Target, a RelE/ParE family toxin from a gammaproteobacterial type II toxin-antitoxin system: MAYKHSNRAVQDFAAIYEYTLLNFGAHQADAYREGLEGFFALLSSSPSMGYECPEIAEGVRRQDYQRHPVIYRRRERDIFILRILRQQMDVISHIFD

Starting binder, an 80-residue minibinder: DEEEEEEEEDAVRVLAKIFPRIMKKLAAEGGKISDETKRSMMTFFSWFQRIFEEAGGLSSDVKSQLRSAASEFESLLSSS

Here is the predicted structure of the unmutated complex.
Amino acid sequence: MAYKHSNRAVQDFAAIYEYTLLNFGAHQADAYREGLEGFFALLSSSPSMGYECPEIAEGVRRQDYQRHPVIYRRRERDIFILRILRQQMDVISHIFD
Amino acid sequence: DEEEEEEEEDAVRVLAKIFPRIMKKLAAEGGKISDETKRSMMTFFSWFQRIFEEAGGLSSDVKSQLRSAASEFESLLSSS
């Protein structure tokens, strides 16, 4: 099972990396990046582990990673990561930023 | 369709802003960047390029801009 990222999810990931690098240093930024990659692999192997979020759109699911809502869809051969939202963001308000 | 266009534009905008901002802040903090930090940024940038190339929905122009930015960034790190 594979996973892929939307352009917005890649931007979300880059912003988290920048924040972590500048505030906590390279070691923490590397560790967090690796942890998120491992989490996406886990989601792809267990795509039903999250919960459905029909209030966003049909077929959209959510699973949090260390207080980051990860918003995704199941697809036929993979999962598609839509967003990786920052801690304390309102999901409905920011899902389409 | 608008959402896809906004995502493409935002991805280019993030790349164009994030790396120069990091470089500027690090230079202000002493004018030199540790080898550990350079390695981290290069690894992240390689991941960034791979993900965008795999997305498949980006125009050739956006992919070319991302590769050009990557080449400039790599050059800046090598010269520091």

The site is mostly helical. One stretch of the target presents N7, V10, Q11, F13, A14, Y17, E18, L21 and L22, and the next presents A26, D30, R33 and E37, while H5 lies on a nearby strand. The binder's first helix runs along the target from N7 to L22. Its second helix covers the target's V10, F13 and Y17 and reaches the charged residues beside them.

All structures and binding effects described here are computed, not measured. Each trial makes one or more replacements in the working design, the best binder so far, and is compared with it.

## Trial 1: K25L and L58S

The binder's K25, in the first helix, rests against the target's L22, while its L58 lies in a loop with no steady target contact. Given K25L and L58S, the model would expect diminished binding, so neither is kept.

The new L25 still touches the target's L22, and S58 stays clear, but the binder's F52 loses its contact with the target's V10. The pair may cost a useful positive charge near the target's E18, or disturb the binder's own packing.

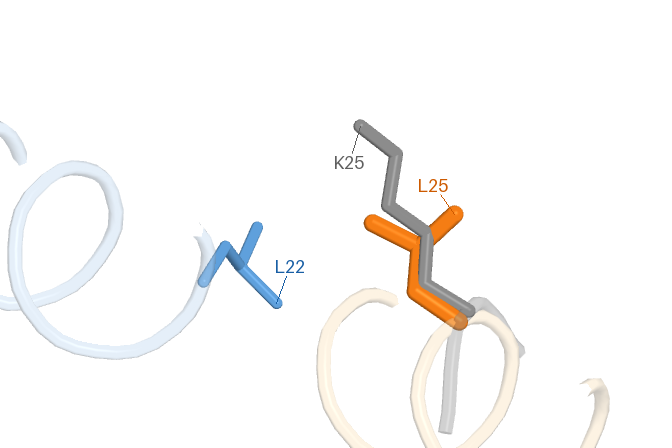
K25L beside the target's L22, with the old side chain in gray, the new one in orange and target residues in blue. These views use one predicted model apiece and draw its polar contacts as dashes; a bond that most other predictions lack is treated as absent in the text.

## Trial 2: S40K and F52N

In the second helix, the binder's S40 hydrogen-bonds to the target's Y17 and D30 and fits against A26. The binder's F52 lies on the target's V10. Together, S40K and F52N are predicted to be strongly unfavorable for binding, and both are discarded.

The variant has no reliable bound structure to inspect. Lysine is probably too long for the space that serine fills, and asparagine gives up a large nonpolar surface. Either could be responsible.

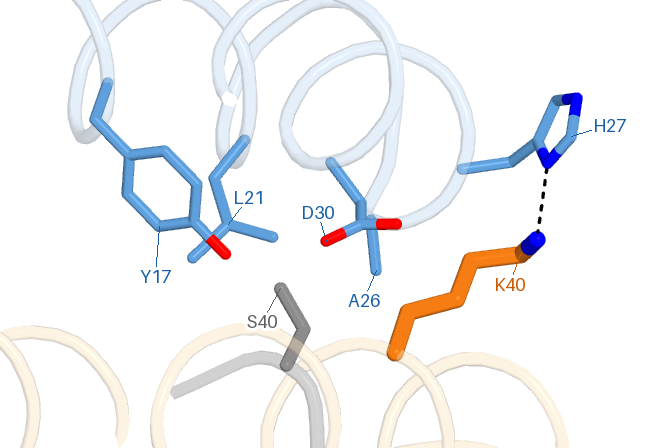
S40K among the target's Y17, L21, A26, H27 and D30.

## Trial 3: E29R

The binder's E29, late in the first helix, makes no lasting contact with the target. With E29R, the binder is predicted to bind more readily, and this becomes the working design.

The arginine lies against the target's L22 and hydrogen-bonds to its backbone. Glutamate cannot donate such a bond, and its charge may be unwelcome near the carbonyl oxygens at the end of a target helix. Either the new contact or the removal of the acid could explain the gain.

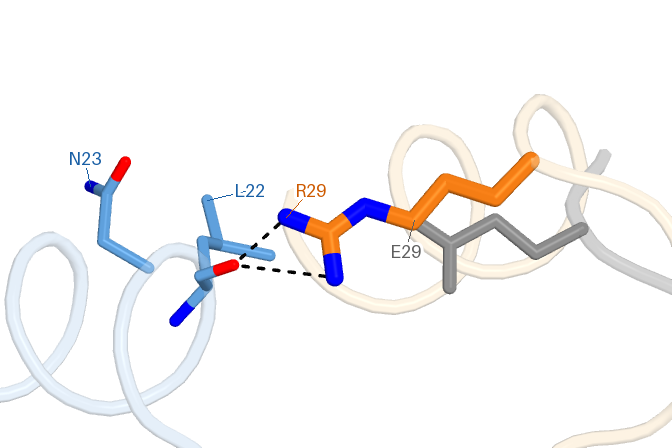
E29R near the target's L22 and N23.

## Trial 4: E7A and E8L

Near the start of the first helix, the binder's E7 touches the target's N7, and its E8 only grazes that residue. The predicted verdict on E7A with E8L is steady binding, and the working design stands.

Both new side chains meet the target's N7, while the binder's I22 loses contact with the target's L21. This edge of the interface apparently needs neither glutamate, and making it more nonpolar brings no evident benefit.

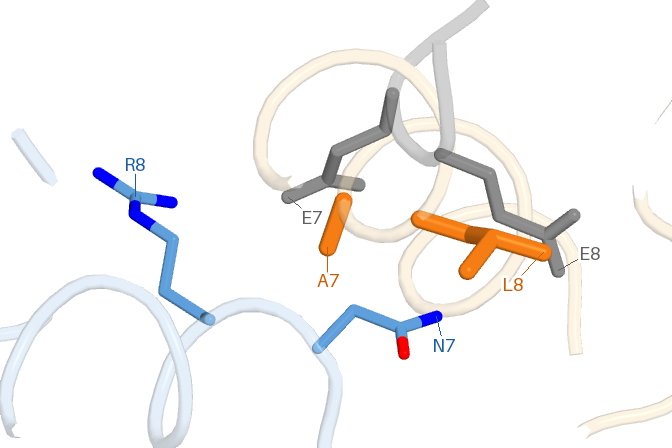
E7A and E8L near the target's N7 and R8, with the old binder laid onto the new pose.

## Trial 5: L26K and F44W

The binder's L26 packs against the target's L22. Its F44, in the middle of the second helix, contacts the target's F13, A14, Y17 and R33. The combination of L26K and F44W is computed to destabilize binding and is dropped.

K26 still reaches the target's L22, and W44 retains its predecessor's partners except A14. The binder's F19 and I22 now touch the target's Y17, but its S40 loses a backbone hydrogen bond to that tyrosine, and its R29 no longer packs against L22. The larger ring may shift the helices, although the lysine could equally account for the loss.

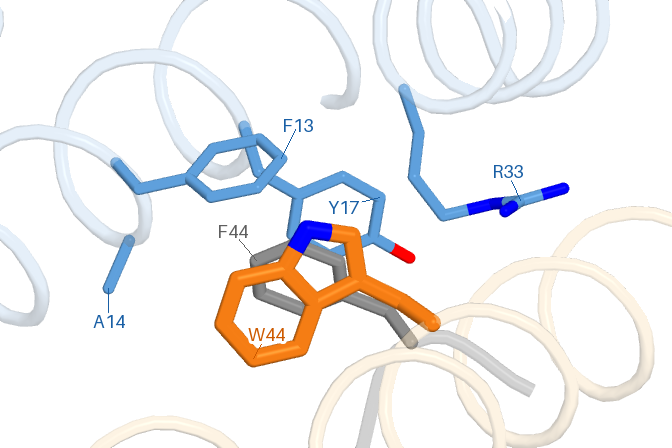
F44W with the target's F13, A14, Y17 and R33.

## Trial 6: E8S and F44I

The binder's E8 skims the target's N7, and its F44 sits among the target's F13, A14, Y17 and R33. Given E8S and F44I, the model would expect essentially unaltered binding. Neither is carried forward.

S8 has no steady contact, and I44 reaches only the target's Y17 and R33. The binder's I22 trades the target's L21 for Y17, and its S40 again loses the backbone bond to Y17. That bond seems dispensable, and position 44 evidently tolerates a smaller side chain without a ring.

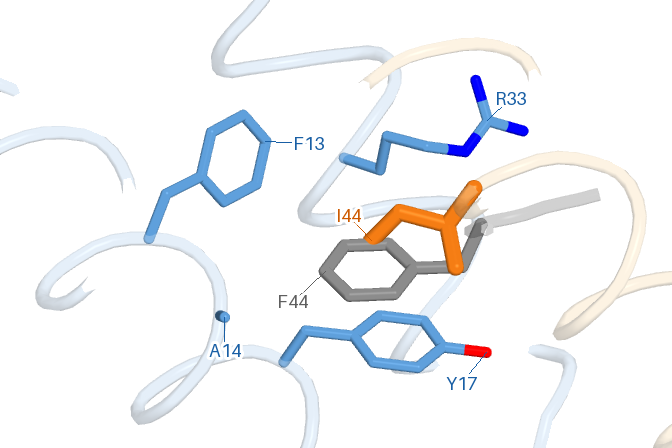
F44I with the target's F13, A14, Y17 and R33.

## Trial 7: V14S and R29Q

The binder's V14 now only brushes the target's Q11, while its R29 holds the target's L22 by packing and a hydrogen bond. V14S with R29Q is predicted to be neutral for binding, so valine and arginine stay.

S14 is as marginal as the valine, Q29 makes just a glancing contact with the target's L22, and the binder's I22 comes away from the target's L21. Losing the arginine's bond costs little here, which suggests that much of the gain in trial 3 comes from removing glutamate.

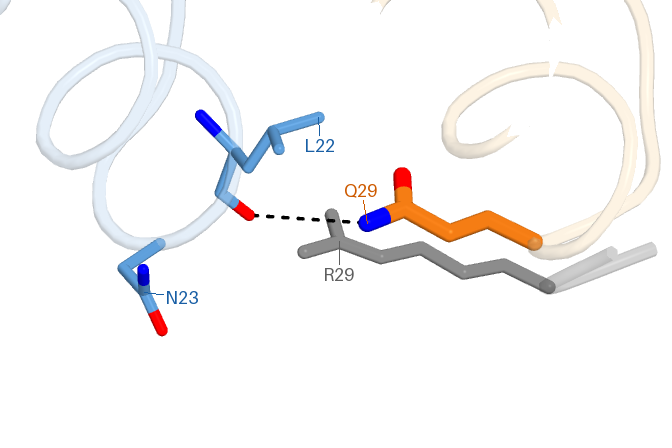
R29Q near the target's L22 and N23.

## Trial 8: A55K

The binder's A55, late in the second helix, lies just within reach of the target's H5. Carrying A55K, the binder is expected to bind more readily, and the replacement joins the working design.

The lysine hydrogen-bonds to the target's N7 and to the backbone of H5. The binder's L15 gains contact with the target's Q11, while its F48 lifts off V10 and A14. A long, flexible hydrogen-bond donor probably helps by reaching polar groups that alanine cannot.

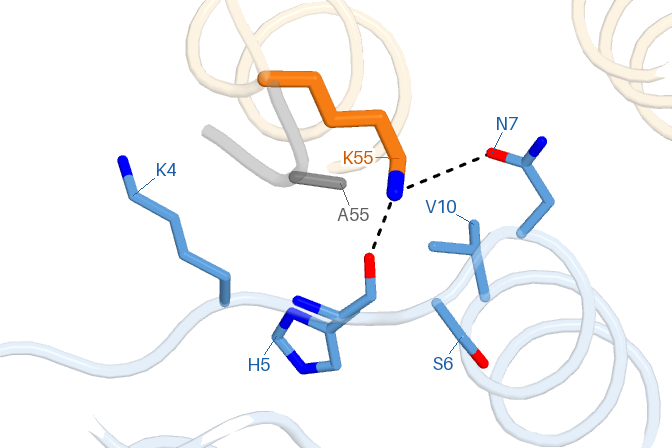
A55K beside the target's K4, H5, S6, N7 and V10.

## Trial 9: R21Q, L26K and F52Q

The binder's R21 forms a salt bridge with the target's E18, and its L26 and F52 rest on the target's L22 and V10, respectively. For R21Q, L26K and F52Q together, the computed verdict is worsened binding, and all are set aside.

Q21 has no steady partner, K26 remains on the target's L22, and Q52 hardly reaches V10. The binder's F48 returns to the target's V10, but its L15 leaves both V10 and Q11. The lost salt bridge and the weaker nonpolar cover are plausible causes that this trial cannot separate.

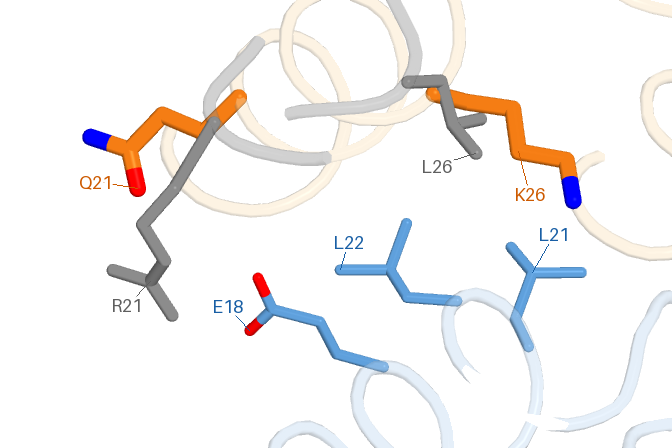
L26K and R21Q near the target's E18, L21 and L22.

## Trial 10: L26G

The binder's L26, in the first helix, lies against the target's L22. On its own, L26G is predicted to destabilize binding, so leucine remains.

Glycine loses that contact. The binder's I18 and F48 gain contact with the target's A14, and F48 with V10 as well, while the binder's L15 leaves the target's Q11. Both variants containing L26K also fare worse, so leucine may supply nonpolar packing, against the target or within the binder, that neither substitute matches. Glycine also tends to weaken a helix.

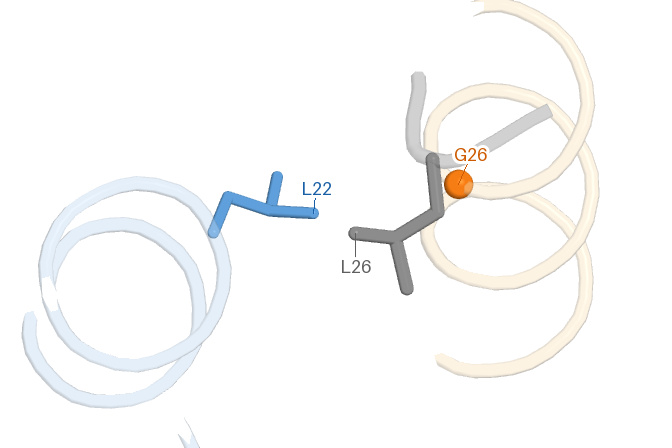
L26G beside the target's L22.

## Trial 11: L15Q, I18L and F44H

The binder's L15 contacts the target's V10 and Q11, and its I18 lightly touches A14 and E18. Its F44 spans the target's F13, A14, Y17 and R33. Given L15Q, I18L and F44H, the model would expect improved binding, and all three enter the working design.

Q15 only grazes the target's V10 and A14, L18 settles on E18, and H44 stays against F13 and Y17. Along the first helix, the binder's E7, V14 and R21 gain packing on the target's N7, Q11 and E18, respectively. The binder's A11 loses the target's N7, and its F52 loses V10. A smaller ring and a differently branched side chain may let the helices seat better, but the credit belongs to the set.

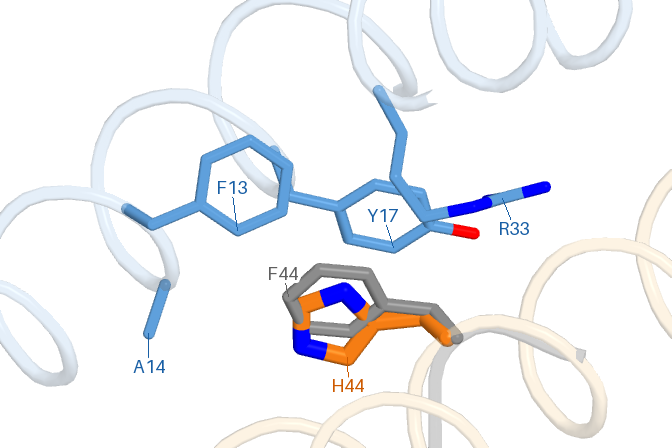
F44H with the target's F13, A14, Y17 and R33.

## Trial 12: E7K and F52D

The binder's E7 rests on the target's N7, which its F52 now barely reaches. E7K with F52D is computed to be highly unfavorable for binding, and the pair is rejected.

No trustworthy complex emerges. Aspartate at 52 would put a charge near the target's nonpolar V10 and might also disrupt the binder's core. Every variant that makes this position polar fares worse, though always with other replacements. The tolerance of alanine at binder position 7 does not rule out harm from lysine.

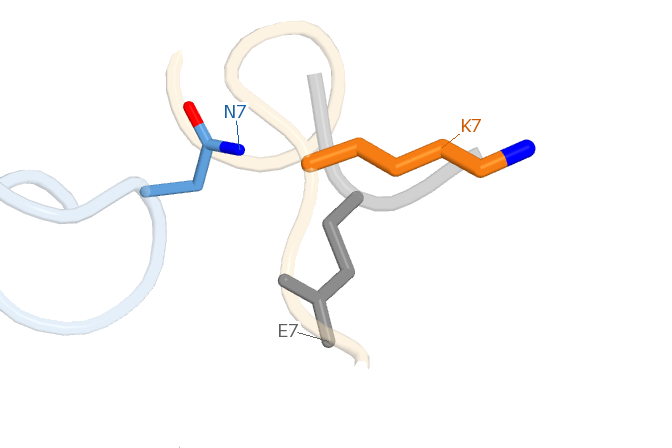
E7K near the target's N7, with the variant laid onto the earlier design's pose.

## Trial 13: A16Q and T37W

The binder's A16 has no steady target contact, and its T37, early in the second helix, touches the target's L21. With A16Q and T37W, the binder is predicted to bind more readily, and both are retained.

Q16 remains off the interface. W37 covers the target's L21 and L22, while the binder's L26 gives up its contact with L22. A more hydrophobic side chain suits this pair of leucines and is the likelier source of the gain, although an indirect effect of glutamine is possible.

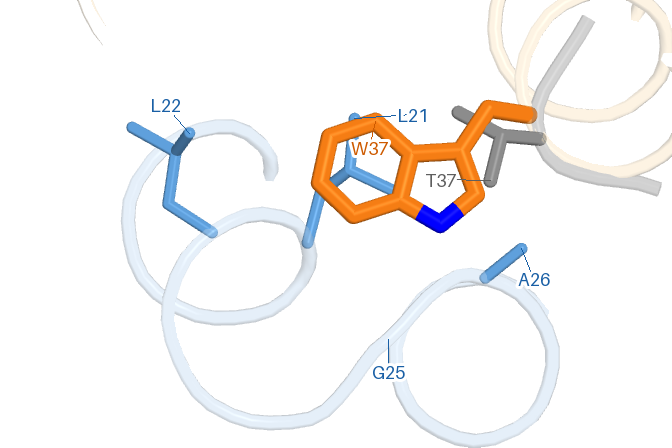
T37W near the target's L21, L22, G25 and A26.

## Trial 14: D10E

The binder's D10, in the first helix, sits at the fringe of the target's Q11. The predicted verdict on D10E is no appreciable change in binding, and aspartate is kept.

Glutamate makes the same faint contact. It preserves the charge, and its extra length apparently finds no new partner.

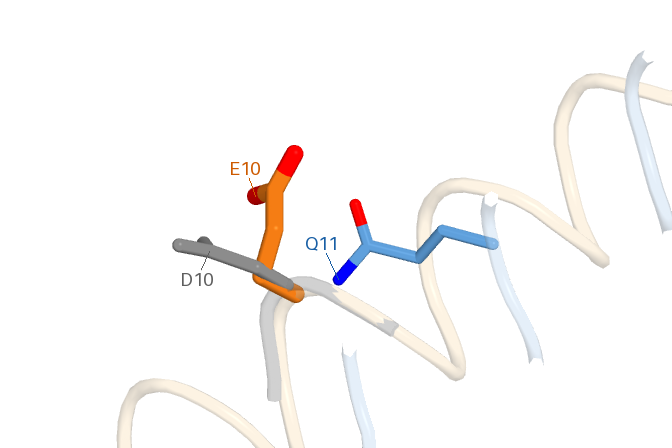
D10E beside the target's Q11.

## Trial 15: M42R and T43G

In the second helix, the binder's M42 makes no steady contact with the target, while its T43 packs against the target's R33. M42R with T43G is computed to stabilize binding, and the working design takes both.

R42 gains no partner, and G43 scarcely touches the target's R33. Far away, the binder's E4 forms a hydrogen bond with the target's N7. The local contacts do not explain the improvement, which may reflect a small shift in how the binder sits.

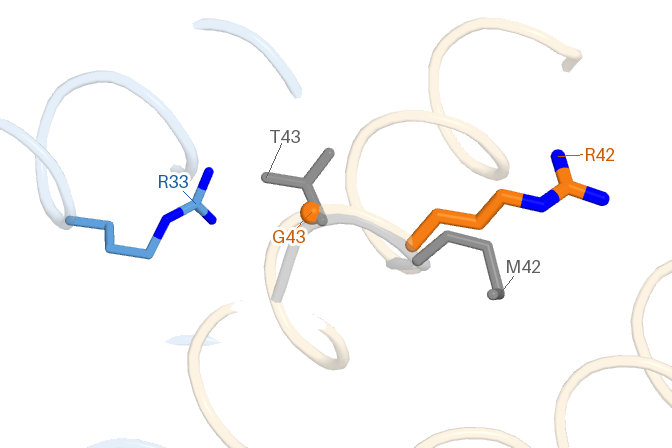
T43G and M42R near the target's R33.

## Trial 16: W47Y

The binder's W47, in the second helix, packs against the target's H5, F13, R33 and E37, and hydrogen-bonds to E37. Given W47Y, the model would expect diminished binding, so tryptophan stays.

Tyrosine keeps the packing on the target's F13 and E37 but loses R33, and its hydrogen bond goes to H5 instead. The bond between the binder's E4 and the target's N7 also disappears. Tryptophan probably fits better because its broad ring system spans the patch while its NH serves the glutamate.

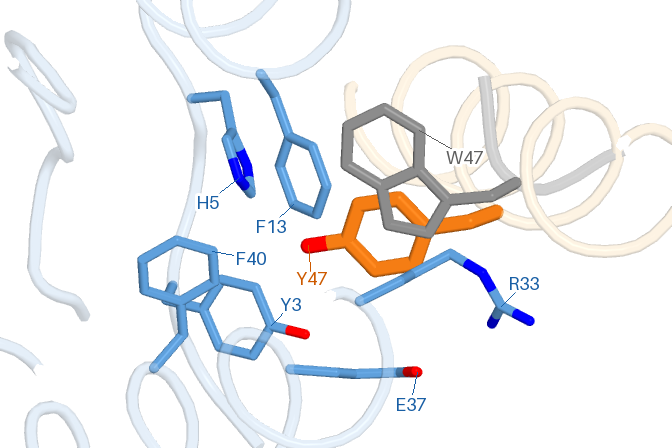
W47Y among the target's Y3, H5, F13, R33, E37 and F40.

## Trial 17: E36Y

The binder's E36, early in the second helix, lies against the target's A26. E36Y is predicted to be unfavorable for binding and is not adopted.

Tyrosine touches the target's A26 and H27, and the binder's W37 also reaches A26, but the distant bond from its E4 to the target's N7 is lost. The local contacts give no clear reason for the decline, and show that added contact need not mean a better design.

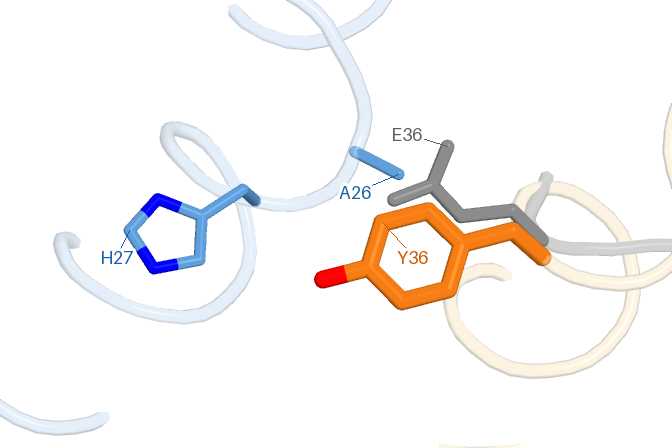
E36Y beside the target's A26 and H27.

## Trial 18: W37V and R67E

The binder's W37 covers the target's L21 and L22, and its R67, in the third helix, has no steady target contact. With W37V and R67E, the binder is expected to bind about as before, and the working design is unchanged.

V37 touches only the target's L21, and E67 stays off the interface. The binder's L26 returns to the target's L22, while its M41 loses L21 and its W47 loses packing on E37. Nonpolar character may matter more than size at position 37, with L26 covering what valine leaves exposed.

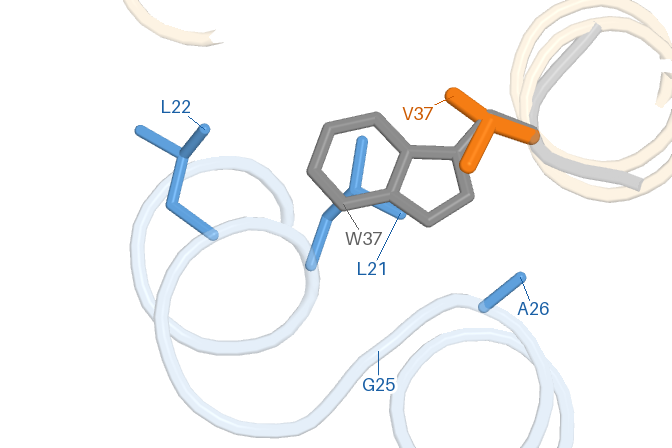
W37V near the target's L21, L22, G25 and A26.

## Trial 19: I22H and S40L

The binder's I22 packs against the target's Y17, E18 and L21. Its S40 sits by the target's A26 and hydrogen-bonds to Y17 and D30. For I22H with S40L, the computed verdict is greatly worsened binding, and neither is kept.

The model cannot place this variant with confidence. Leucine, like lysine in trial 2, is bulkier than serine and lacks its hydroxyl, which suggests that position 40 is a tight polar site. Histidine, however, brings polarity into a largely nonpolar contact and may share the blame.

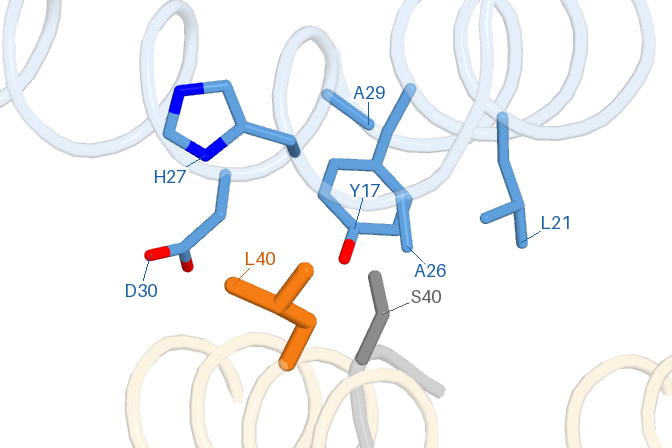
S40L among the target's Y17, L21, A26, H27, A29 and D30.

## The final design and the target's preferences

The best design overall is the one from trial 15: DEEEEEEEEDAVRVQQKLFPRIMKKLAARGGKISDEWKRSMRGHFSWFQRIFEEKGGLSSDVKSQLRSAASEFESLLSSS

It carries L15Q, A16Q, I18L, E29R, T37W, M42R, T43G, F44H and A55K. Its predicted binding is far better than that of the starting binder, and its interface is modelled with confidence.

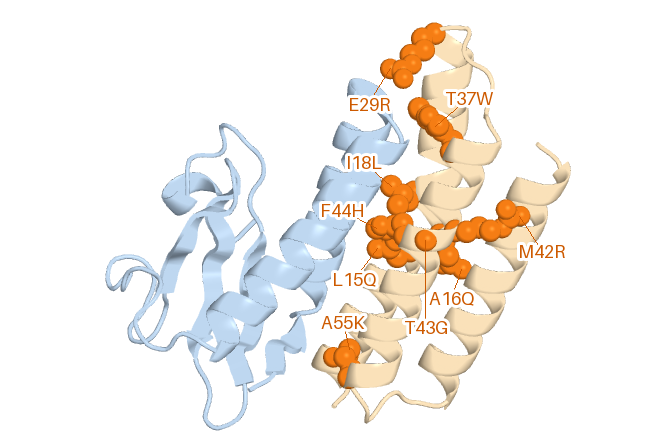
The whole final complex, with the target in pale blue, the binder in pale orange and side chains that differ from the start as orange spheres.

The predictions favor a nonpolar center with well-placed polar groups around it. The binder's I22, W37 and M41 cover the target's L21, with I22 and M41 also meeting Y17. Position 37 accepts either tryptophan or valine. At binder position 40, a small hydroxyl side chain appears best suited to the target's Y17 and D30. Position 44, facing the target's F13 and Y17, accommodates histidine, phenylalanine or isoleucine, while tryptophan is doubtful. Position 47 prefers tryptophan to tyrosine against the target's F13 and E37, and the binder's F48 and I51 extend the packing to V10 and H5.

At the margins, the modelled complex pairs the binder's positively charged R21 and K25 with the target's E18. Arginine or glutamine is favored over glutamate at binder position 29, by the target's L22. Lysine is favored over alanine at 55, although its hydrogen bonds are not among the final contacts. The binder's L26 and F52 seem worth keeping even without steady target contact.

The predictions argue against glycine at binder position 26 and tyrosine at 36 or 47, each tested alone. On the weaker evidence of combined replacements, they also discourage bulky side chains at 40, polar ones at 22 or 52, lysine at 26, and loss of the positive charges facing the target's E18.